The starting design was an 80-residue minibinder that lay against a prophage protein from Yersiniaceae, engaging it through its first and third helices.

Target sequence: MHNLTRRTYQLPLDPQTHAVMTADLLACAYQLSLNGDDSTTCFIESLIAVAAERAKNLADMLEVGAIREVRHV

Starting binder sequence: MSTRELVKLVRRVVDLIEAALEAIREGDEEIERKLAEAQEEVERELEEEEDPSIRAIIEVLALLIIALRRLIEFFKRMNQ

Predicted structure:
């Protein structure tokens, strides 16, 4: 029970789904920019920052998977 | 490509997203060159990759870079 947040916590998202969600954040930021003005720039910057964090999580997830693939038979 | 090579590519894209955010805040003309170079590299890797799972991730990286380039253009227009 103590391991709720360790590994199983990520089961809903695989690397491809993580990647799509990250791209969707930037696509949303781009759509905002098409009609954006000074009031929306902080939202756009926040979306870019979140996308960077999501992309980092994707890299971390892939790295864990690479370790498991190396030990296959 | 190997999974380790894919991880390095994704981490490079992470670095570019962070650099783009800083370029938006401080102004940096080099970011457009870096994004163009990264887009060309990612598109080349996509054409060569046959594994559908790896291809899907590389396709997303290409979309991320394209969106970043569009966002850089928006902020440059806002600063004129």
């Amino acid at each position: 029970m103590h391991n709720l947040t360790r590994r199983t916590y990520q089961l809903p998202l695989d690397p491809q789904t993580h990647a799509v969600m990250t791209a969707d954040l930037l696509a949303c930021a781009y759509q905002l920019s098409l009609n954006g003005d000074d009031s929306t720039t902080c939202f756009i910057e926040s979306l870019i920052a979140v996308a960077a964090e999501r992309a980092k999580n994707l890299a971390d997830m892939l790295e864990v998977g690479a370790i498991r693939e190396v030990r296959h038979v | 490509m190997s999974t380790r090579e894919l991880v390095k590519l994704v981490r490079r894209v992470v670095d570019l997203i962070e650099a783009a955010l800083e370029a938006i805040r401080e102004g940096d003309e080099e970011i457009e060159r870096k994004l163009a170079e990264a887009q060309e590299e990612v598109e080349r890797e996509l054409e060569e990759e046959e594994d559908p799972s790896i291809r899907a991730i590389i396709e997303v990286l290409a979309l991320l870079i394209i969106a970043l380039r569009r966002l850089i253009e928006f902020f440059k227009r806002m600063n004129q």

Binder helix 1 ran along the target from E45 to E69, presenting a row of hydrophobic side chains and forming salt bridges through R11 and R25. Helix 3 covered the target helix running from Q16 to S33 and reached past the following loop to T41, I44 and I48. All structures and binding effects described here are computed estimates that only experiments could confirm.

## Round 1: I17->Y

Binder I17, in helix 1, rested against target A52. The predicted affinity with I17->Y fell far below that of the starting design, which remained the baseline. The variant could not be placed reliably on the target, possibly because the ring was too bulky for this spot.

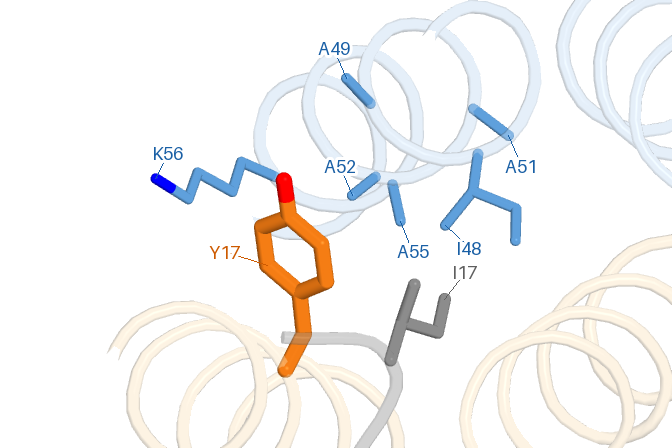
I17->Y near target I48, A52 and A55, with the old side chain in gray, the new one in orange and target residues in blue. In every panel, a dashed line is a polar contact in that particular model; the text follows the consensus of the predictions, so the two can differ.

## Round 2: A56->V

Binder A56, in helix 3, touched target Q16. Predicted binding moved in no clear direction with A56->V, and alanine stayed. Valine still met Q16, as did binder S53 and I57, suggesting that extra contact here was worth little.

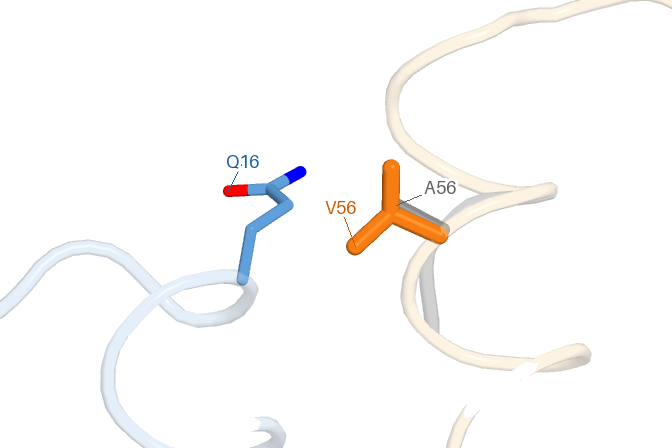
A56->V beside target Q16.

## Round 3: V60->T

Binder V60, in helix 3, lay against target A19 and V20. V60->T roughly retained the baseline's modelled affinity and was not adopted. Threonine touched only A19, but its similar shape probably made it an adequate stand-in.

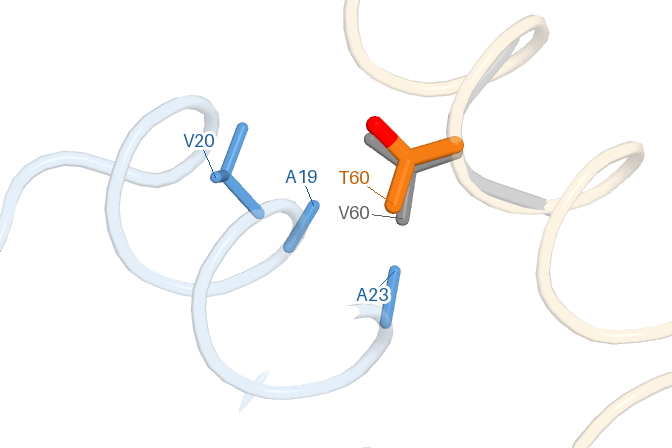
V60->T with target A19, V20 and A23.

## Round 4: F74->S

Binder F74, late in helix 3, contacted target S33, G36, T41 and I44. The bottom line on F74->S was greatly improved predicted binding, and it became the baseline. Serine touched target Y30 and hydrogen-bonded to S33. Although several packing contacts disappeared, a small polar residue may have fitted beside the target loop better than a large ring.

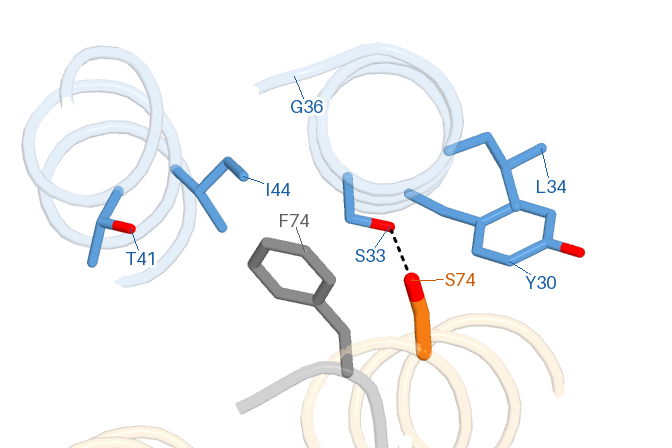
F74->S among target Y30, S33, G36, T41 and I44.

## Round 5: R25->Y

Binder R25, in helix 1, formed a salt bridge with target E45. R25->Y was expected to weaken the complex severely and was dropped. Tyrosine packed against target T41 and E45 and hydrogen-bonded to the latter, but these neutral contacts apparently could not replace the charge pair.

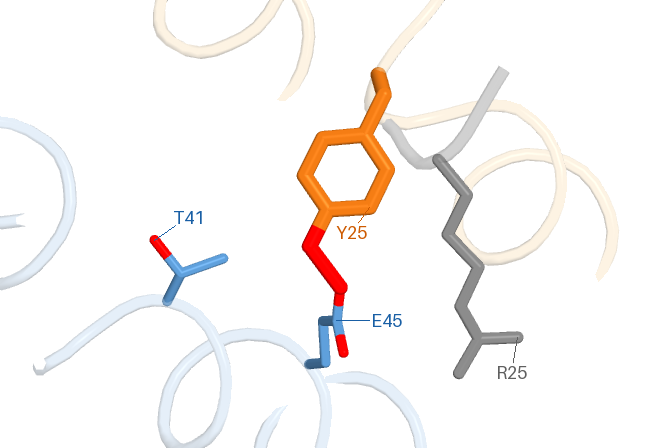
R25->Y beside target T41 and E45.

## Round 6: R11->M

Binder R11, in helix 1, touched target A59 and formed salt bridges with D60 and E63. The computed affinity with R11->M trailed the baseline's, so arginine stayed. Methionine preserved the A59 contact but could not pair with the acids, which likely explained the decline.

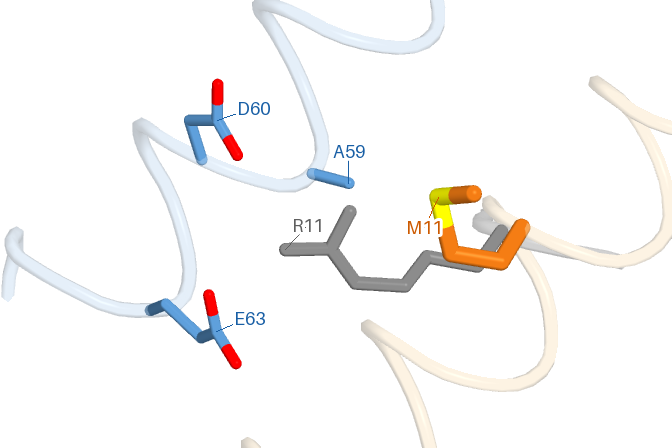
R11->M with target A59, D60 and E63.

## Round 7: V10->T

Binder V10, in helix 1, sat against target L58 and A59. Predicted binding moved downward with V10->T, which was set aside. Threonine kept both partners, so the cost may have come from placing a hydroxyl on a nonpolar patch.

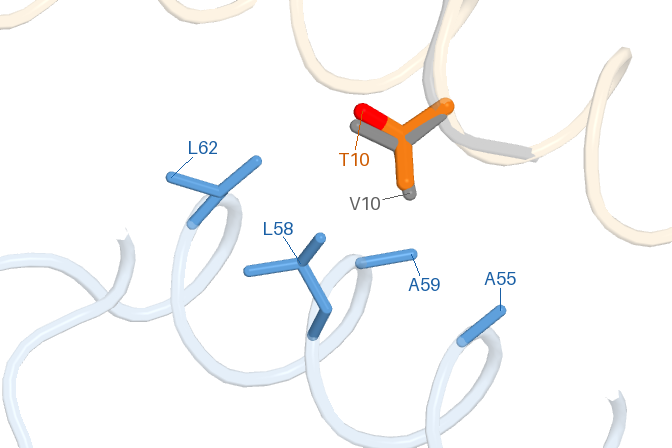
V10->T among target A55, L58, A59 and L62.

## Round 8: E18->D

Binder E18, in helix 1, made a salt bridge with target K56. E18->D diminished the modelled affinity and was not kept. Aspartate only grazed target A52 and, despite its identical charge, seemed too short to reach the lysine.

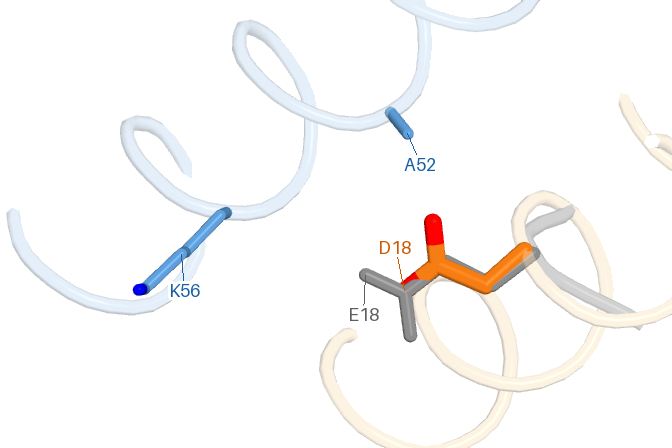
E18->D near target A52 and K56.

## Round 9: L21->F

Binder L21, in helix 1, nestled among target E45, I48 and A49. The prediction for L21->F came down to much poorer binding, and leucine stayed. No dependable arrangement of the complex emerged. Phenylalanine is also hydrophobic, so its size or shape was the likely problem.

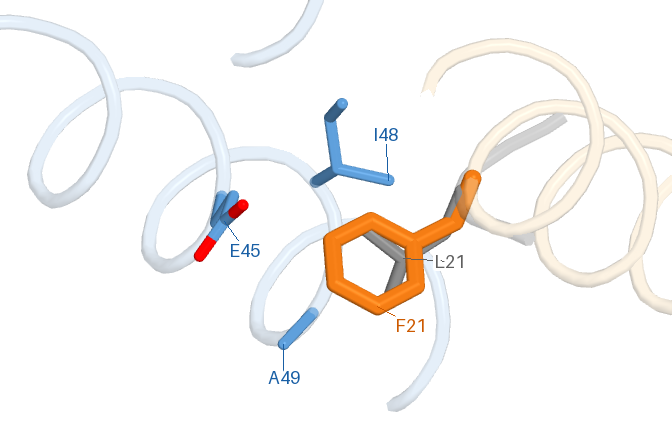
L21->F with target E45, I48 and A49.

## Round 10: M78->R

Binder M78, at the end of helix 3, touched target S33 in the baseline. M78->R was expected to strengthen the complex and was carried forward alongside F74->S. The binder shifted, and arginine packed against target D38 and formed a salt bridge with it. That pairing may have outweighed the loss of some helix 1 packing and the new proximity of binder E18 to the like-charged target E53.

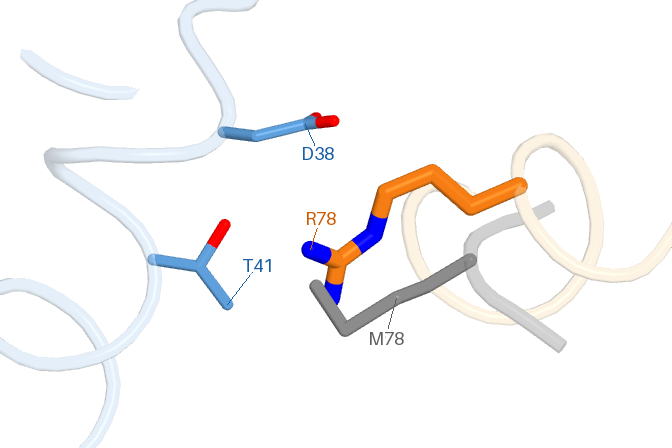
M78->R near target D38 and T41, with the old binder overlaid on the new pose.

## Round 11: L21->E

Binder L21 now contacted target I48 and A49. The affinity predicted for L21->E fell short of the baseline's, and the substitution was discarded. Glutamate kept only I48, and its charge probably suited this nonpolar patch poorly.

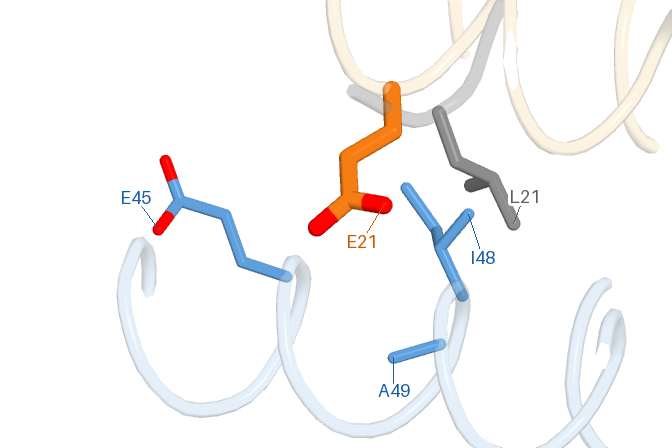
L21->E near target E45, I48 and A49, with the old binder overlaid on the new pose.

## Round 12: E18->D

In this baseline, binder E18 paired with target K56 while lying close to E53. Computed binding again went down with E18->D, so glutamate remained. Aspartate barely reached target A52, and binder V14 also lost contact with K56. Any relief from repulsion by E53 seemed insufficient to offset those losses.

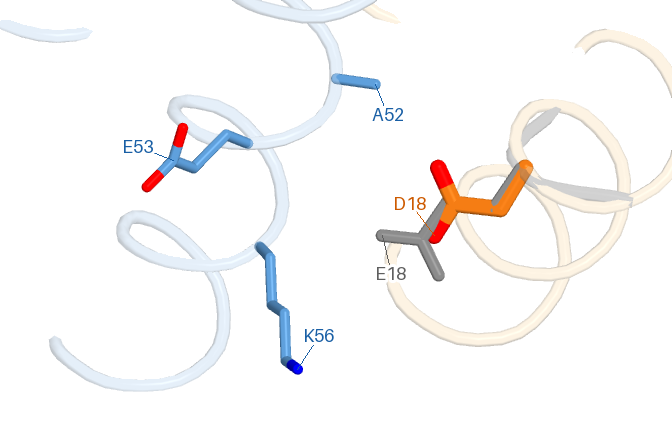
E18->D with target A52, E53 and K56.

## Round 13: A67->G

Binder A67, midway along helix 3, touched target I48. Modelled affinity was about the same with A67->G, which was not adopted. Glycine made no lasting target contact, but the binder shifted, bringing its V10 onto target L58 and its I17 onto target I48 and A52, perhaps in compensation.

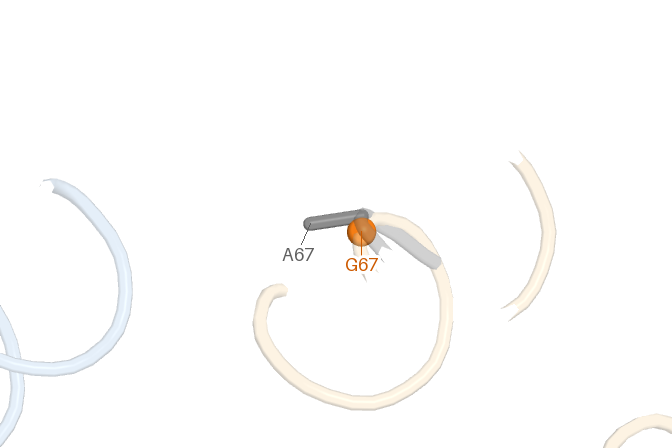
A67->G, with the old binder overlaid on the new pose and no target residue near enough to draw.

## Round 14: R70->Q

Binder R70, in helix 3, leaned on target Y30 and hydrogen-bonded to S33. On balance, R70->Q left predicted binding essentially unaffected, and the baseline stood. Glutamine kept Y30 but lost the hydrogen bond, while a shift restored some helix 1 packing. A positive charge appeared dispensable here.

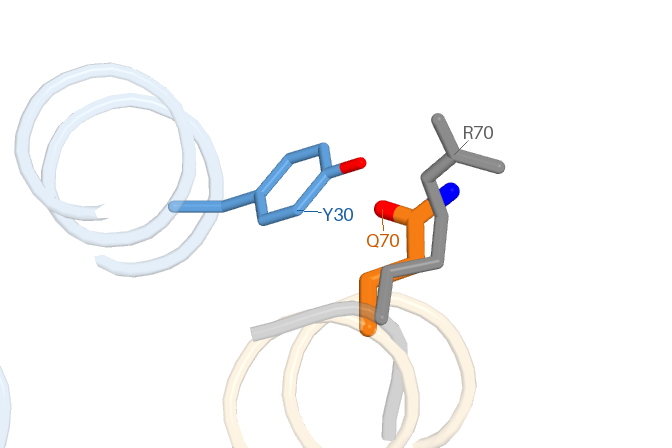
R70->Q beside target Y30, with the old binder overlaid on the new pose.

## Round 15: R70->K

The same binder arginine, with its contacts to target Y30 and S33, was next replaced by lysine. R70->K was expected to weaken the complex and was dropped. Lysine kept Y30 and lost the hydrogen bond just as glutamine had, so these contacts did not explain the difference.

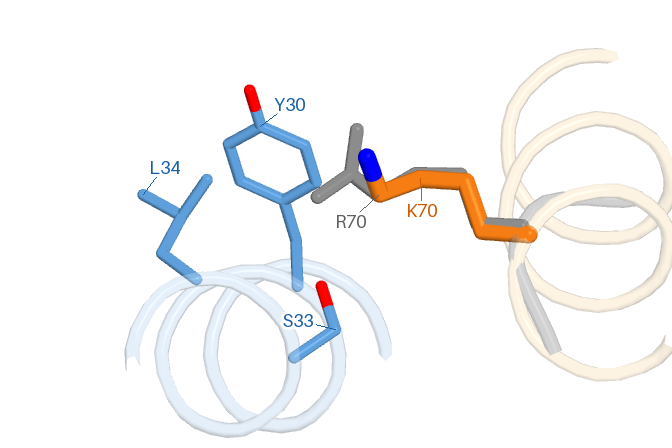
R70->K with target Y30, S33 and L34.

## Round 16: L21->K

Binder L21 still rested on target I48 and A49. The computed affinity with L21->K lagged far behind the baseline's, and leucine was retained. Lysine touched both residues, but presumably at the price of partly burying a charge. Together, the substitutions here suggested a need for both leucine's shape and its nonpolar character.

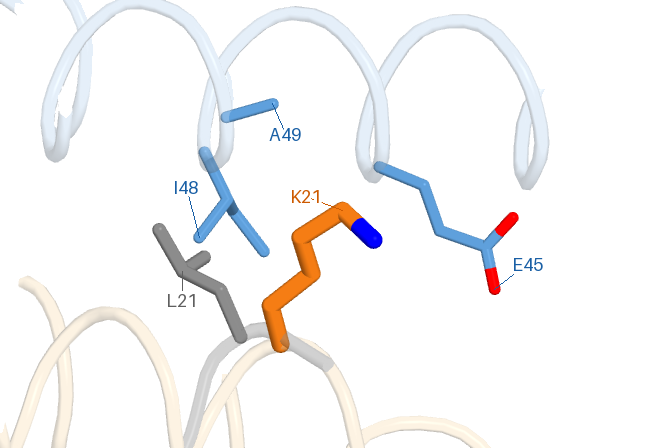
L21->K near target E45, I48 and A49, with the old binder overlaid on the new pose.

## Round 17: L64->Y

Binder L64, in helix 3, contacted target L26, A51 and A52. Predicted binding moved upward with L64->Y, which joined the baseline. Tyrosine packed against target A19, T22, A23 and L26 and hydrogen-bonded to the A19 backbone. The binder also shifted, regaining contacts through its V10, I17 and L21. Small target side chains probably left room for the ring and let its hydroxyl reach the backbone.

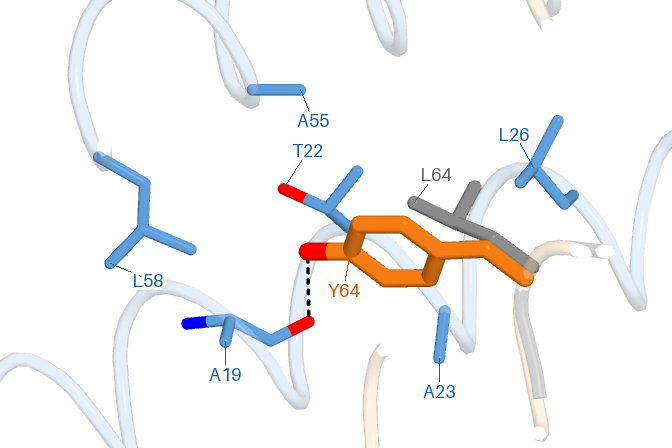
L64->Y near target A19, T22, A23 and L26, with the old binder overlaid on the new pose.

## Round 18: E18->Y

Binder E18 still formed its salt bridge with target K56. E18->Y roughly preserved the modelled affinity and was not adopted. Tyrosine lay against target A52 and hydrogen-bonded to E53. Given the aspartate results, reaching a partner may have mattered more than carrying a negative charge.

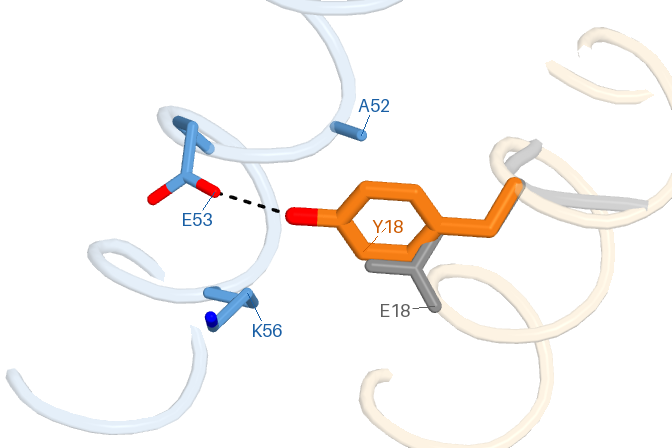
E18->Y with target A52, E53 and K56.

## The final design and what the target favored

The best design came from round 17 and combined F74->S, M78->R and L64->Y. It was predicted to bind far better than the starting design, with a confidently modelled interface.

Final binder sequence: MSTRELVKLVRRVVDLIEAALEAIREGDEEIERKLAEAQEEVERELEEEEDPSIRAIIEVLALYIIALRRLIESFKRRNQ

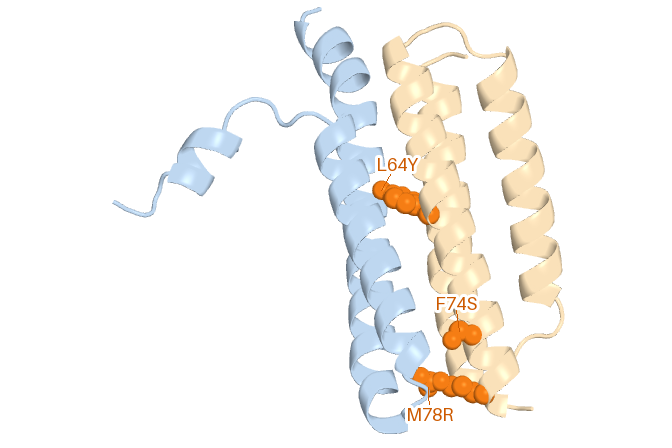
The final complex, with the target in pale blue, the binder in pale orange and the side chains that differ from the start as orange spheres.

On binder helix 1, the predictions favored aliphatic side chains: V10 against target L58 and A59, I17 against A52, and L21 against I48 and A49. They also favored binder R11 opposite target D60 and E63, and binder R25 opposite target E45. Binder position 18 seemed to need enough length to reach target K56 or E53.

On helix 3, they favored tyrosine at 64, a small hydrogen-bonding residue at 74 and arginine at 78. In the final model, that arginine hydrogen-bonded to target T41 and the S33 backbone instead of pairing with D38, so its value may not depend on one partner. Binder L71 and F75 supplied further packing but were never varied, while positions 56, 60 and 67 tolerated modest changes.

The predictions argued against aromatic rings at binder positions 17 and 21, either charge at 21, threonine at 10, aspartate at 18, lysine at 70, and giving up the helix 1 arginines that met the target's acidic residues.